An exposed isoleucine stands out on an otherwise arginine-rich pair of helices in the Lrp/AsnC ligand binding domain-containing protein of Dactylosporangium darangshiense, the target of this antibody Fv. All structures and binding effects described here are computed estimates that experiments would have to confirm.

Target sequence: MTSSPATWAGDVQAVVLVRTVDPGAARLQRLLRRVPGVSAAWYLAGDADLLLLVSCQGLPELRRLITRLRIEGGATATTTHLVLRRLDAGADQAS

Starting Fv: VH: EVQLVESGGGLVQPGGSLRLSCAASGFTVSNYYMHWVRQAPGKGLEWIGEIFPKAEYTNVHEKFKDRFTISVDKAKNSAYLQMNSLRAEDTAVYYCTRGGGDGDSDYVFAVWGQGTLVTVSS VL: DIQLTQSPSSLSASVGDRVTITCRASESLDWFTVTFLQWYQQKPGKAPKLLIYAASNLQSGVPSRFSGSGSGTDFTLTISSLQPEDFATYYCQQDDRGYTFGQGTKLEIK

Predicted complex (target, then binder):
């Protein structure tokens, strides 16, 4: 049932889209390295420059992360989508 | 001109408390990481903790977390280090230093105060 | 905590000498295009002064005789032609995970 405590994964999951002048900038890389709530990050083509998967203990922690992205990381815009449900298409396959 | 000035050091008995101040000028303290670093006489540098007020973020090293608290007074543009339950091993020069922040470079600890001496003597 | 070990702990040199100081980290300090290693100079009774950031970048106002190199776990600070004002203690510092300093290298006049 519980291979890992649910509290470690956090209560809130979100997808955060980030726009920045320089997605390769050292200050953004430093922030992404240090923030424990960011579980994955991708460079994107299109309107947003990065997509982040975030797991936080709650909305206050998520707000602090967004603030750090803008102030410390140099993000010019962020768009946050709370995750309602994960669709697990890969897990349905017996490979 | 960007400057940091520490004050509040002095002689204190073991078990006592002391509050150090770091007055900042030339920048808004709440937009930056502010750090405390200490140096025992004749020894190396030891990081104590940091605060980034705009993000409501504080991180104090586990070694000090039970006894030391970092805070900011935005009106006075100052950072503080509250030290409780002081021990002889806390005798050191205490520095405040500015880290990264709003519009800042990737430099860590580019701006330092002059330091303030704390002596804990039994 | 990531441990930083400097070598040597002290050394003596003459004005005009080329001096190298090394810093070894217990874990790699590289992340993508950033290396999380700084060098500081400290004179007696003074605060540390930043010399080099991100392993190899010279801080504004620091003389060009100072240079930094290295990646991963091994880093070097070089002073190409030692000047009288360079006698000081030098520290490496990491900011990858937490903040730790090397034990310092005291550079003395011979």

Numbering is sequential along each chain. Binder residues carry HC (heavy chain) or LC (light chain), and residues without a prefix are the target's. Initially, HC CDR-H1 and CDR-H2 face R64, R68, I71 and E72, while CDR-H3 and the light chain cover the helix from A26 to R34. Each step is compared with the baseline, the best design up to that point.

Step 1 makes HC A55Q in CDR-H2, where the alanine rests against R68. The mutation is predicted to bind worse and is dropped. No reliable pose emerges, so crowding of R68 by the longer glutamine is only a possible explanation.

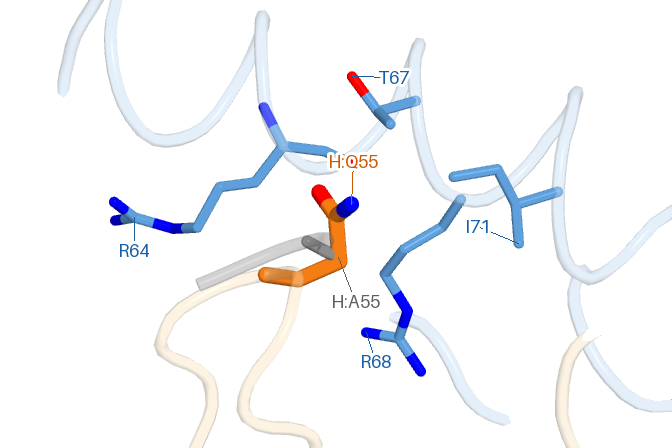
HC A55Q is shown near R64, T67, R68 and I71, with the old side chain gray, the new one orange and target residues blue. In every panel, a dashed line is a polar contact in that particular model; the text goes by what most predictions agree on, which may be fewer bonds.

Step 2 makes HC G103D+D106V in CDR-H3. The glycine grazes R27, while the aspartate packs on A26 and R27 and hydrogen-bonds with R27 and R30. The pair is predicted to be advantageous and becomes the baseline. HC D103 hydrogen-bonds to R27 through its backbone, and HC V106 makes no lasting contact. Nearby, HC D104 gains a salt bridge to R27, and LC V34 and LC F36 gain packing on R30 and R34, respectively. The loop may present its acids better, though neither mutation is isolated.

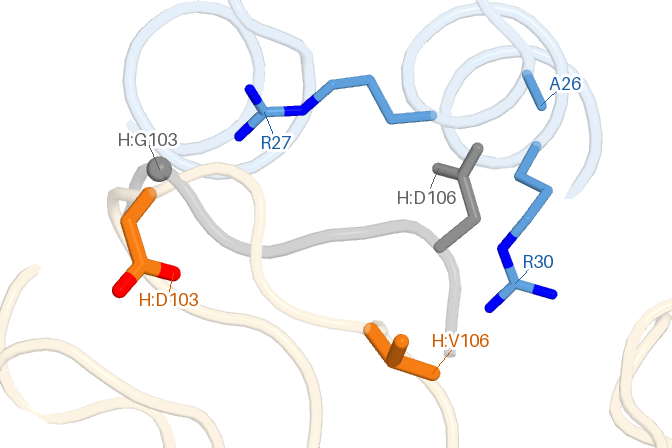
HC G103D+D106V is shown with A26, R27 and R30.

Step 3 combines HC V108Q with LC V34F. The first valine only brushes R30, whereas the second, in CDR-L1, packs against A26, Q29 and R30. A large predicted loss follows, and the baseline stays. The variant has no dependable pose. Phenylalanine may be too bulky so close to the helix, but the glutamine could also contribute.

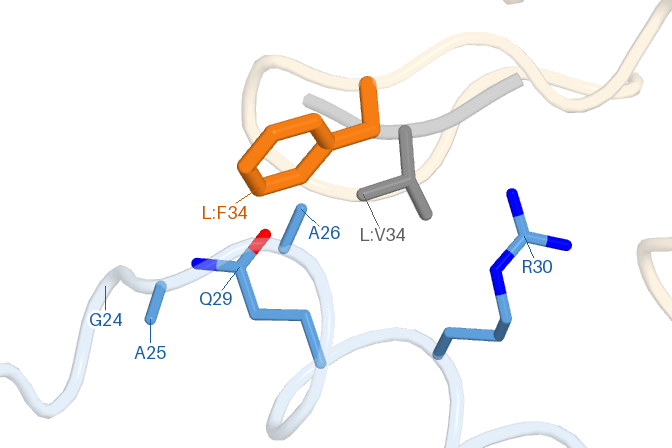
LC V34F appears beside A26, Q29 and R30.

Step 4 introduces HC D102Y+D104R+V108E and LC F36L. In that order, the old residues pack on I71, pair with R27, graze R30, and lie across R30, R33 and R34. By the model, this variant is far less likely to bind, and it is discarded. It cannot be placed with confidence. Turning an acidic partner of R27 into arginine plausibly causes repulsion, and leucine offers the arginines less surface than an aromatic ring.

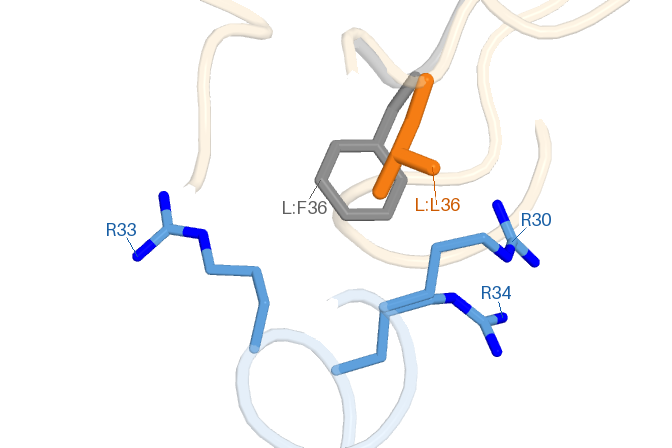
LC F36L is drawn with R30, R33 and R34, the variant overlaid on the baseline pose.

Step 5 joins HC G101S to LC T33K+V34T+Y99Q. The glycine lies loosely near R27, I71 and E72. LC T33 hydrogen-bonds to Q29, LC V34 packs beside it, and LC Y99 hydrogen-bonds to R34. The set is predicted to be severely damaging and is not kept. Its pose is uncertain, but the lysine adds positive charge near a basic helix and may disrupt the bonding to Q29.

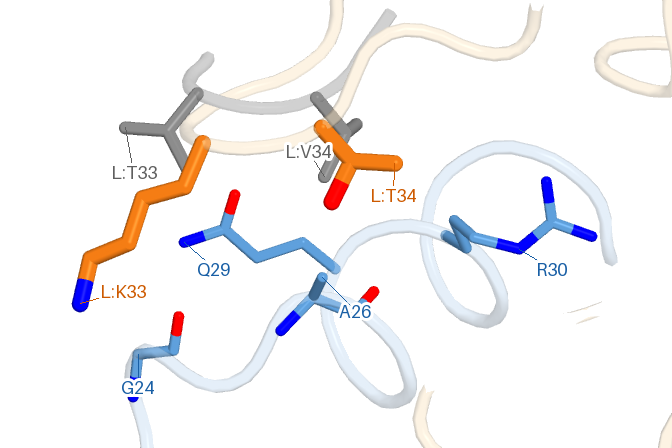
LC T33K+V34T is drawn near A26, Q29 and R30, superimposed on the baseline pose.

Step 6 tests HC Y107S alone, replacing a CDR-H3 tyrosine that packs on R30. Binding is predicted to be much weaker, so the baseline is unchanged. No convincing pose remains. In this sequence context, the ring may be needed to cover R30 or support the loop.

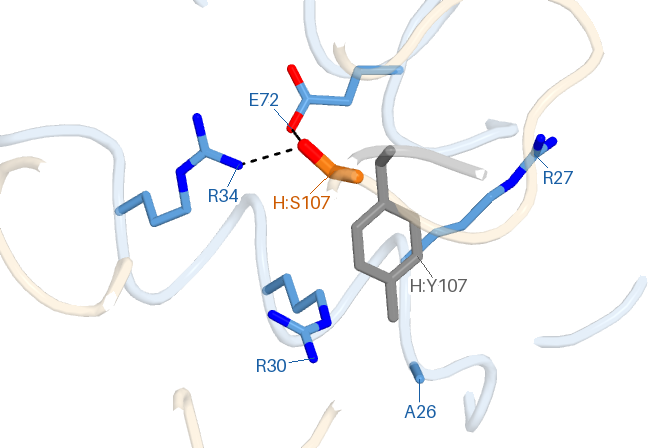
HC Y107S is shown with R27, R30, R34 and E72.

Step 7 makes HC Y33L+F52L+A55S+D104P. HC Y33 hydrogen-bonds to R68 and E72, HC F52 packs on I71, HC A55 skims R64, T67 and R68, and HC D104 pairs with R27. The variant is predicted to bind far worse and is set aside. The model finds no firm placement. Leucine cannot supply the tyrosine's hydrogen bonds, nor proline the salt bridge, so several losses probably add up.

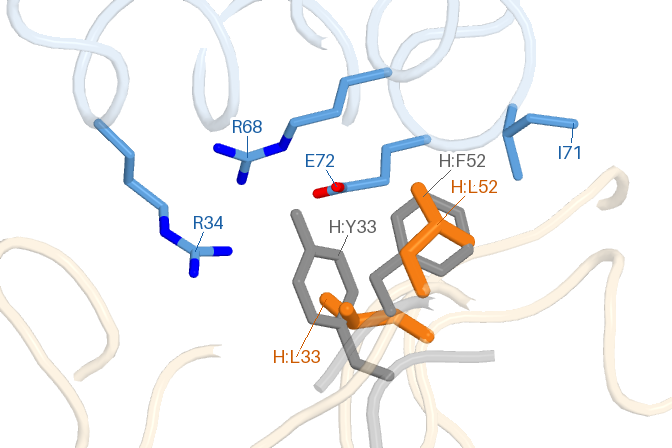
HC Y33L+F52L is shown facing R34, R68, I71 and E72.

Step 8 makes HC G101D, at the CDR-H3 glycine that lightly touches R27, I71 and E72. This single mutation gives a large predicted gain and enters the baseline. The aspartate itself only grazes R27, so its direct contacts do not explain the result. Elsewhere, HC E50 gains a salt bridge to R34, HC F52 packs on E72, and HC D103 packs on R27. The salt bridges from HC D104 to R27 and LC D95 to R30 disappear, as does LC F36 packing on R34. Added negative charge or an altered loop shape may favor this rearrangement.

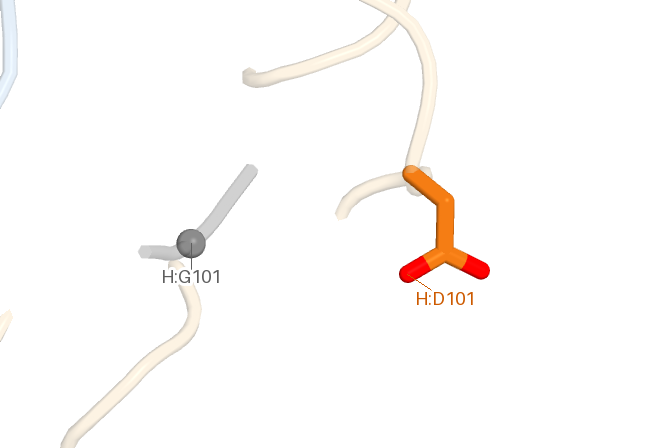
HC G101D is shown with the previous binder overlaid on the new pose and no target residue near enough to draw.

Step 9 makes HC K54L, where the CDR-H2 lysine packs on I71. The mutation is predicted to be tolerated, with essentially no change, and the baseline retains lysine. Leucine keeps the I71 contact, and LC D95 gains a backbone hydrogen bond to R34. The hydrocarbon portion of either side chain apparently suffices against the isoleucine.

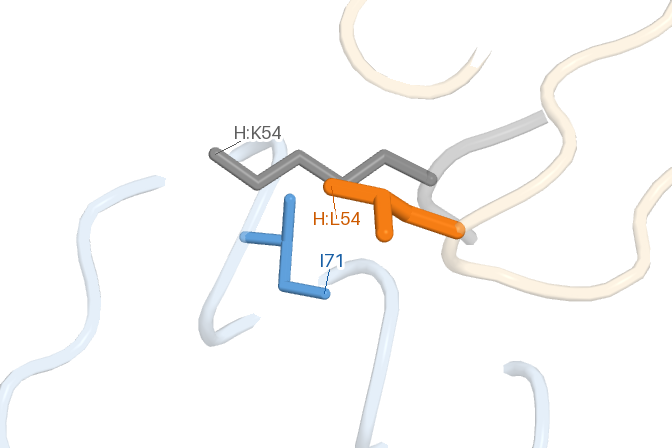
HC K54L is shown against I71.

Step 10 combines HC E50L+D103S with LC D95Y+R97V. The heavy-chain acids form salt bridges with R34 and R27, respectively, while LC D95 and LC R97 make slight contact with R30 and R33. The model rates binding as much less likely, and the mutations are dropped. No trustworthy pose results. Stripping acids from an interface lined with arginines is the probable cause.

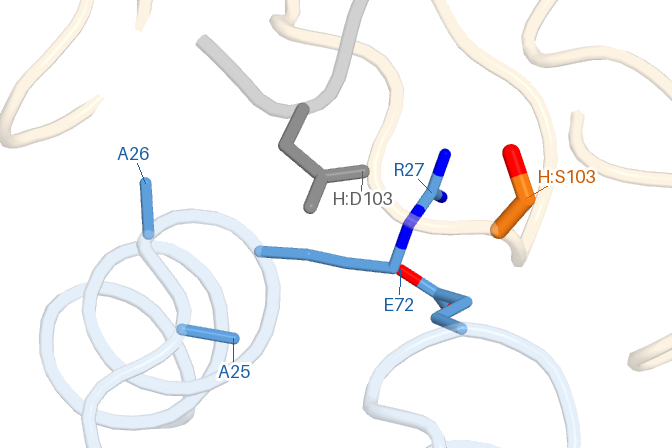
HC D103S is drawn near A26, R27 and E72, with the variant laid over the baseline pose.

Step 11 makes HC D103K+V106P and LC T33P+D95K. HC D103 pairs with R27, HC V106 brushes that arginine, LC T33 hydrogen-bonds to Q29, and LC D95 lies near R30. The predicted loss is large, leaving the baseline in place. The complex is not modelled reliably. The charge reversals probably repel the arginines, and the prolines may distort their loops.

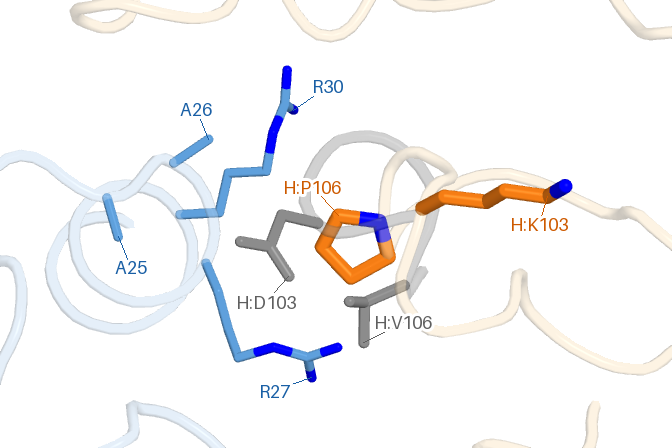
HC D103K+V106P is drawn with A26, R27 and R30, superimposed on the baseline pose.

Step 12 makes HC K54L+Y107S+F109M and LC Y99G. HC K54 packs on I71, and HC Y107 now packs on R30 and R34 and hydrogen-bonds to E72. HC F109 has no stable target contact, while LC Y99 hydrogen-bonds to R34. The combination is predicted to bind more tightly and becomes the baseline. The leucine holds I71, the serine just reaches R30 and R34, and the methionine and glycine make no persistent contact. HC Y33 gains a hydrogen bond to R34, and HC A55 packs on R68 and I71. HC D104 loses its pairing with R30, and LC T33 its backbone bond to Q29.

Removing both tyrosines may let R34 settle against HC Y33, although no single mutation can be credited. HC Y107S is predicted to be very damaging in step 6, so its effect seems to depend on the surrounding sequence.

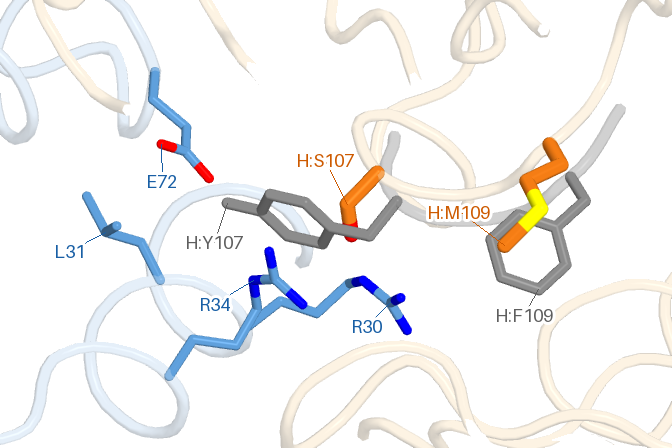
HC Y107S+F109M is shown with R30, L31, R34 and E72.

Step 13 makes HC Y33K+E50R+D103T+D104G. HC Y33 hydrogen-bonds to R34, R68 and E72, HC E50 pairs with R34, HC D103 pairs with R27, and HC D104 skims A26 and R30. These mutations are predicted to be highly damaging and are not adopted. No credible pose is obtained. Both partners of R34 become cationic while R27 loses its acid, which probably undermines charge complementarity.

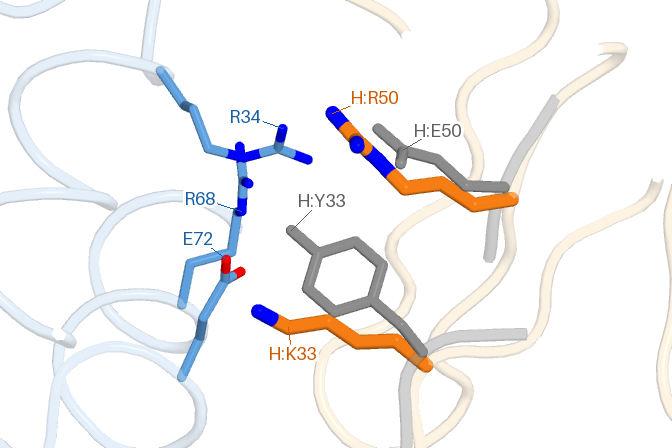
HC Y33K+E50R is drawn with R34, R68 and E72, the variant overlaid on the baseline pose.

Step 14 combines HC L54E with LC W31F+V34Y+D96V. HC L54 packs on I71, LC W31 on Q29, L32 and R33, and LC V34 on A26, Q29 and R30. LC D96 forms a salt bridge with R33. The variant is predicted to bind much more weakly, and the baseline holds. The new aromatics keep their predecessors' partners, but LC V96 only packs on R33, whose salt bridge passes to LC E27. HC E54 merely grazes T67 and I71, while HC F52 loses I71 and HC E56 loses R64. A carboxylate probably suits the isoleucine poorly, loosening CDR-H2.

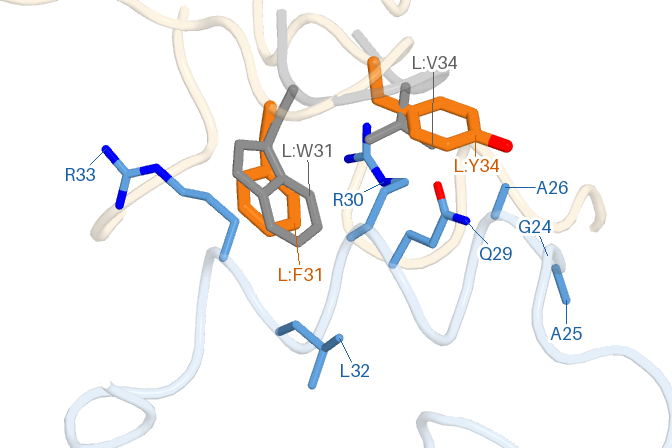
LC W31F+V34Y is shown with A26, Q29, R30, L32 and R33.

Step 15 makes HC D103Y+D104W and LC F36R+D96E. HC D103 pairs with R27, HC D104 lies loosely by A26 and R30, LC F36 covers R30, R33 and R34, and LC D96 pairs with R33. The result is a large predicted loss, and the set is rejected. The binder has no well-defined placement. Bulky rings in place of acids, and an arginine set among arginines, are likelier causes than the conservative glutamate.

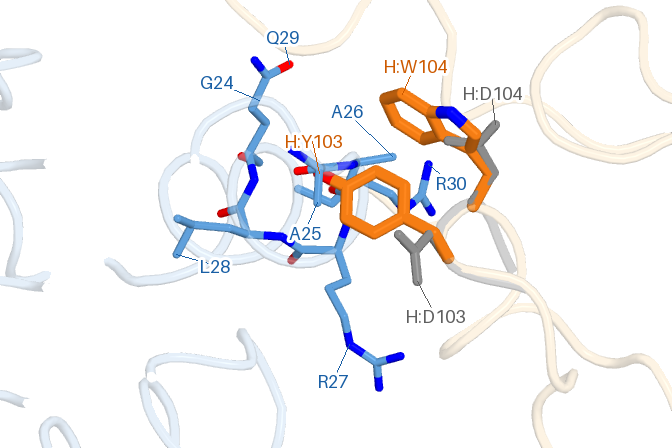
HC D103Y+D104W is drawn near A26, R27, Q29 and R30, laid over the baseline pose.

The best design comes from step 12 and carries HC K54L+G101D+G103D+D106V+Y107S+F109M and LC Y99G. Its interface is modelled with confidence, and it is predicted to bind far better than the starting Fv.

Final Fv: VH: EVQLVESGGGLVQPGGSLRLSCAASGFTVSNYYMHWVRQAPGKGLEWIGEIFPLAEYTNVHEKFKDRFTISVDKAKNSAYLQMNSLRAEDTAVYYCTRGGDDDDSVSVMAVWGQGTLVTVSS VL: DIQLTQSPSSLSASVGDRVTITCRASESLDWFTVTFLQWYQQKPGKAPKLLIYAASNLQSGVPSRFSGSGSGTDFTLTISSLQPEDFATYYCQQDDRGGTFGQGTKLEIK

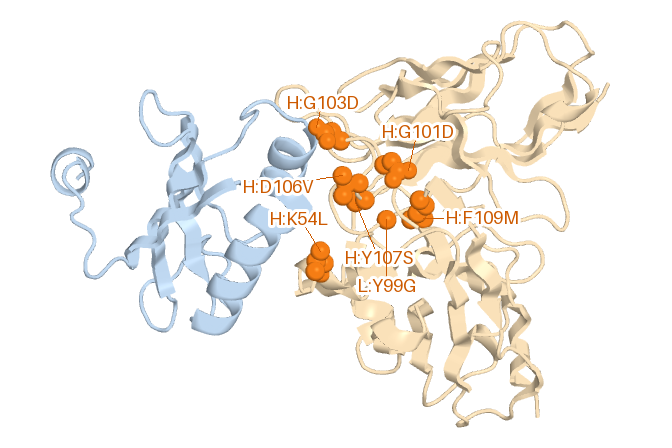
The final complex shows the target in pale blue, the binder in pale orange and mutated side chains as orange spheres.

The predictions favor a binder that meets this target's arginines with acids: HC D103 at R27, HC E50 at R34, HC E56 at R63, LC D95 at R30 and LC D96 at R33. Aspartate at HC 101 gives the clearest individual gain, apparently indirectly. Aromatics supply much of the remaining interface, with HC Y33 hydrogen-bonding to R34, R68 and E72, HC F52 covering I71 and E72, and LC W31 and LC F36 lying along the Q29 to R34 stretch. The model also favors an aliphatic contact with I71 at HC 54, and compact residues at HC A55, LC T33 and LC V34.

The changes to avoid are new positive charge facing the arginines, removal of their acidic partners, an acid against I71, and extra bulk at HC 55 or LC 34. Apart from HC A55Q, these cautions rest on combined mutations, so they describe predicted trends rather than individual effects.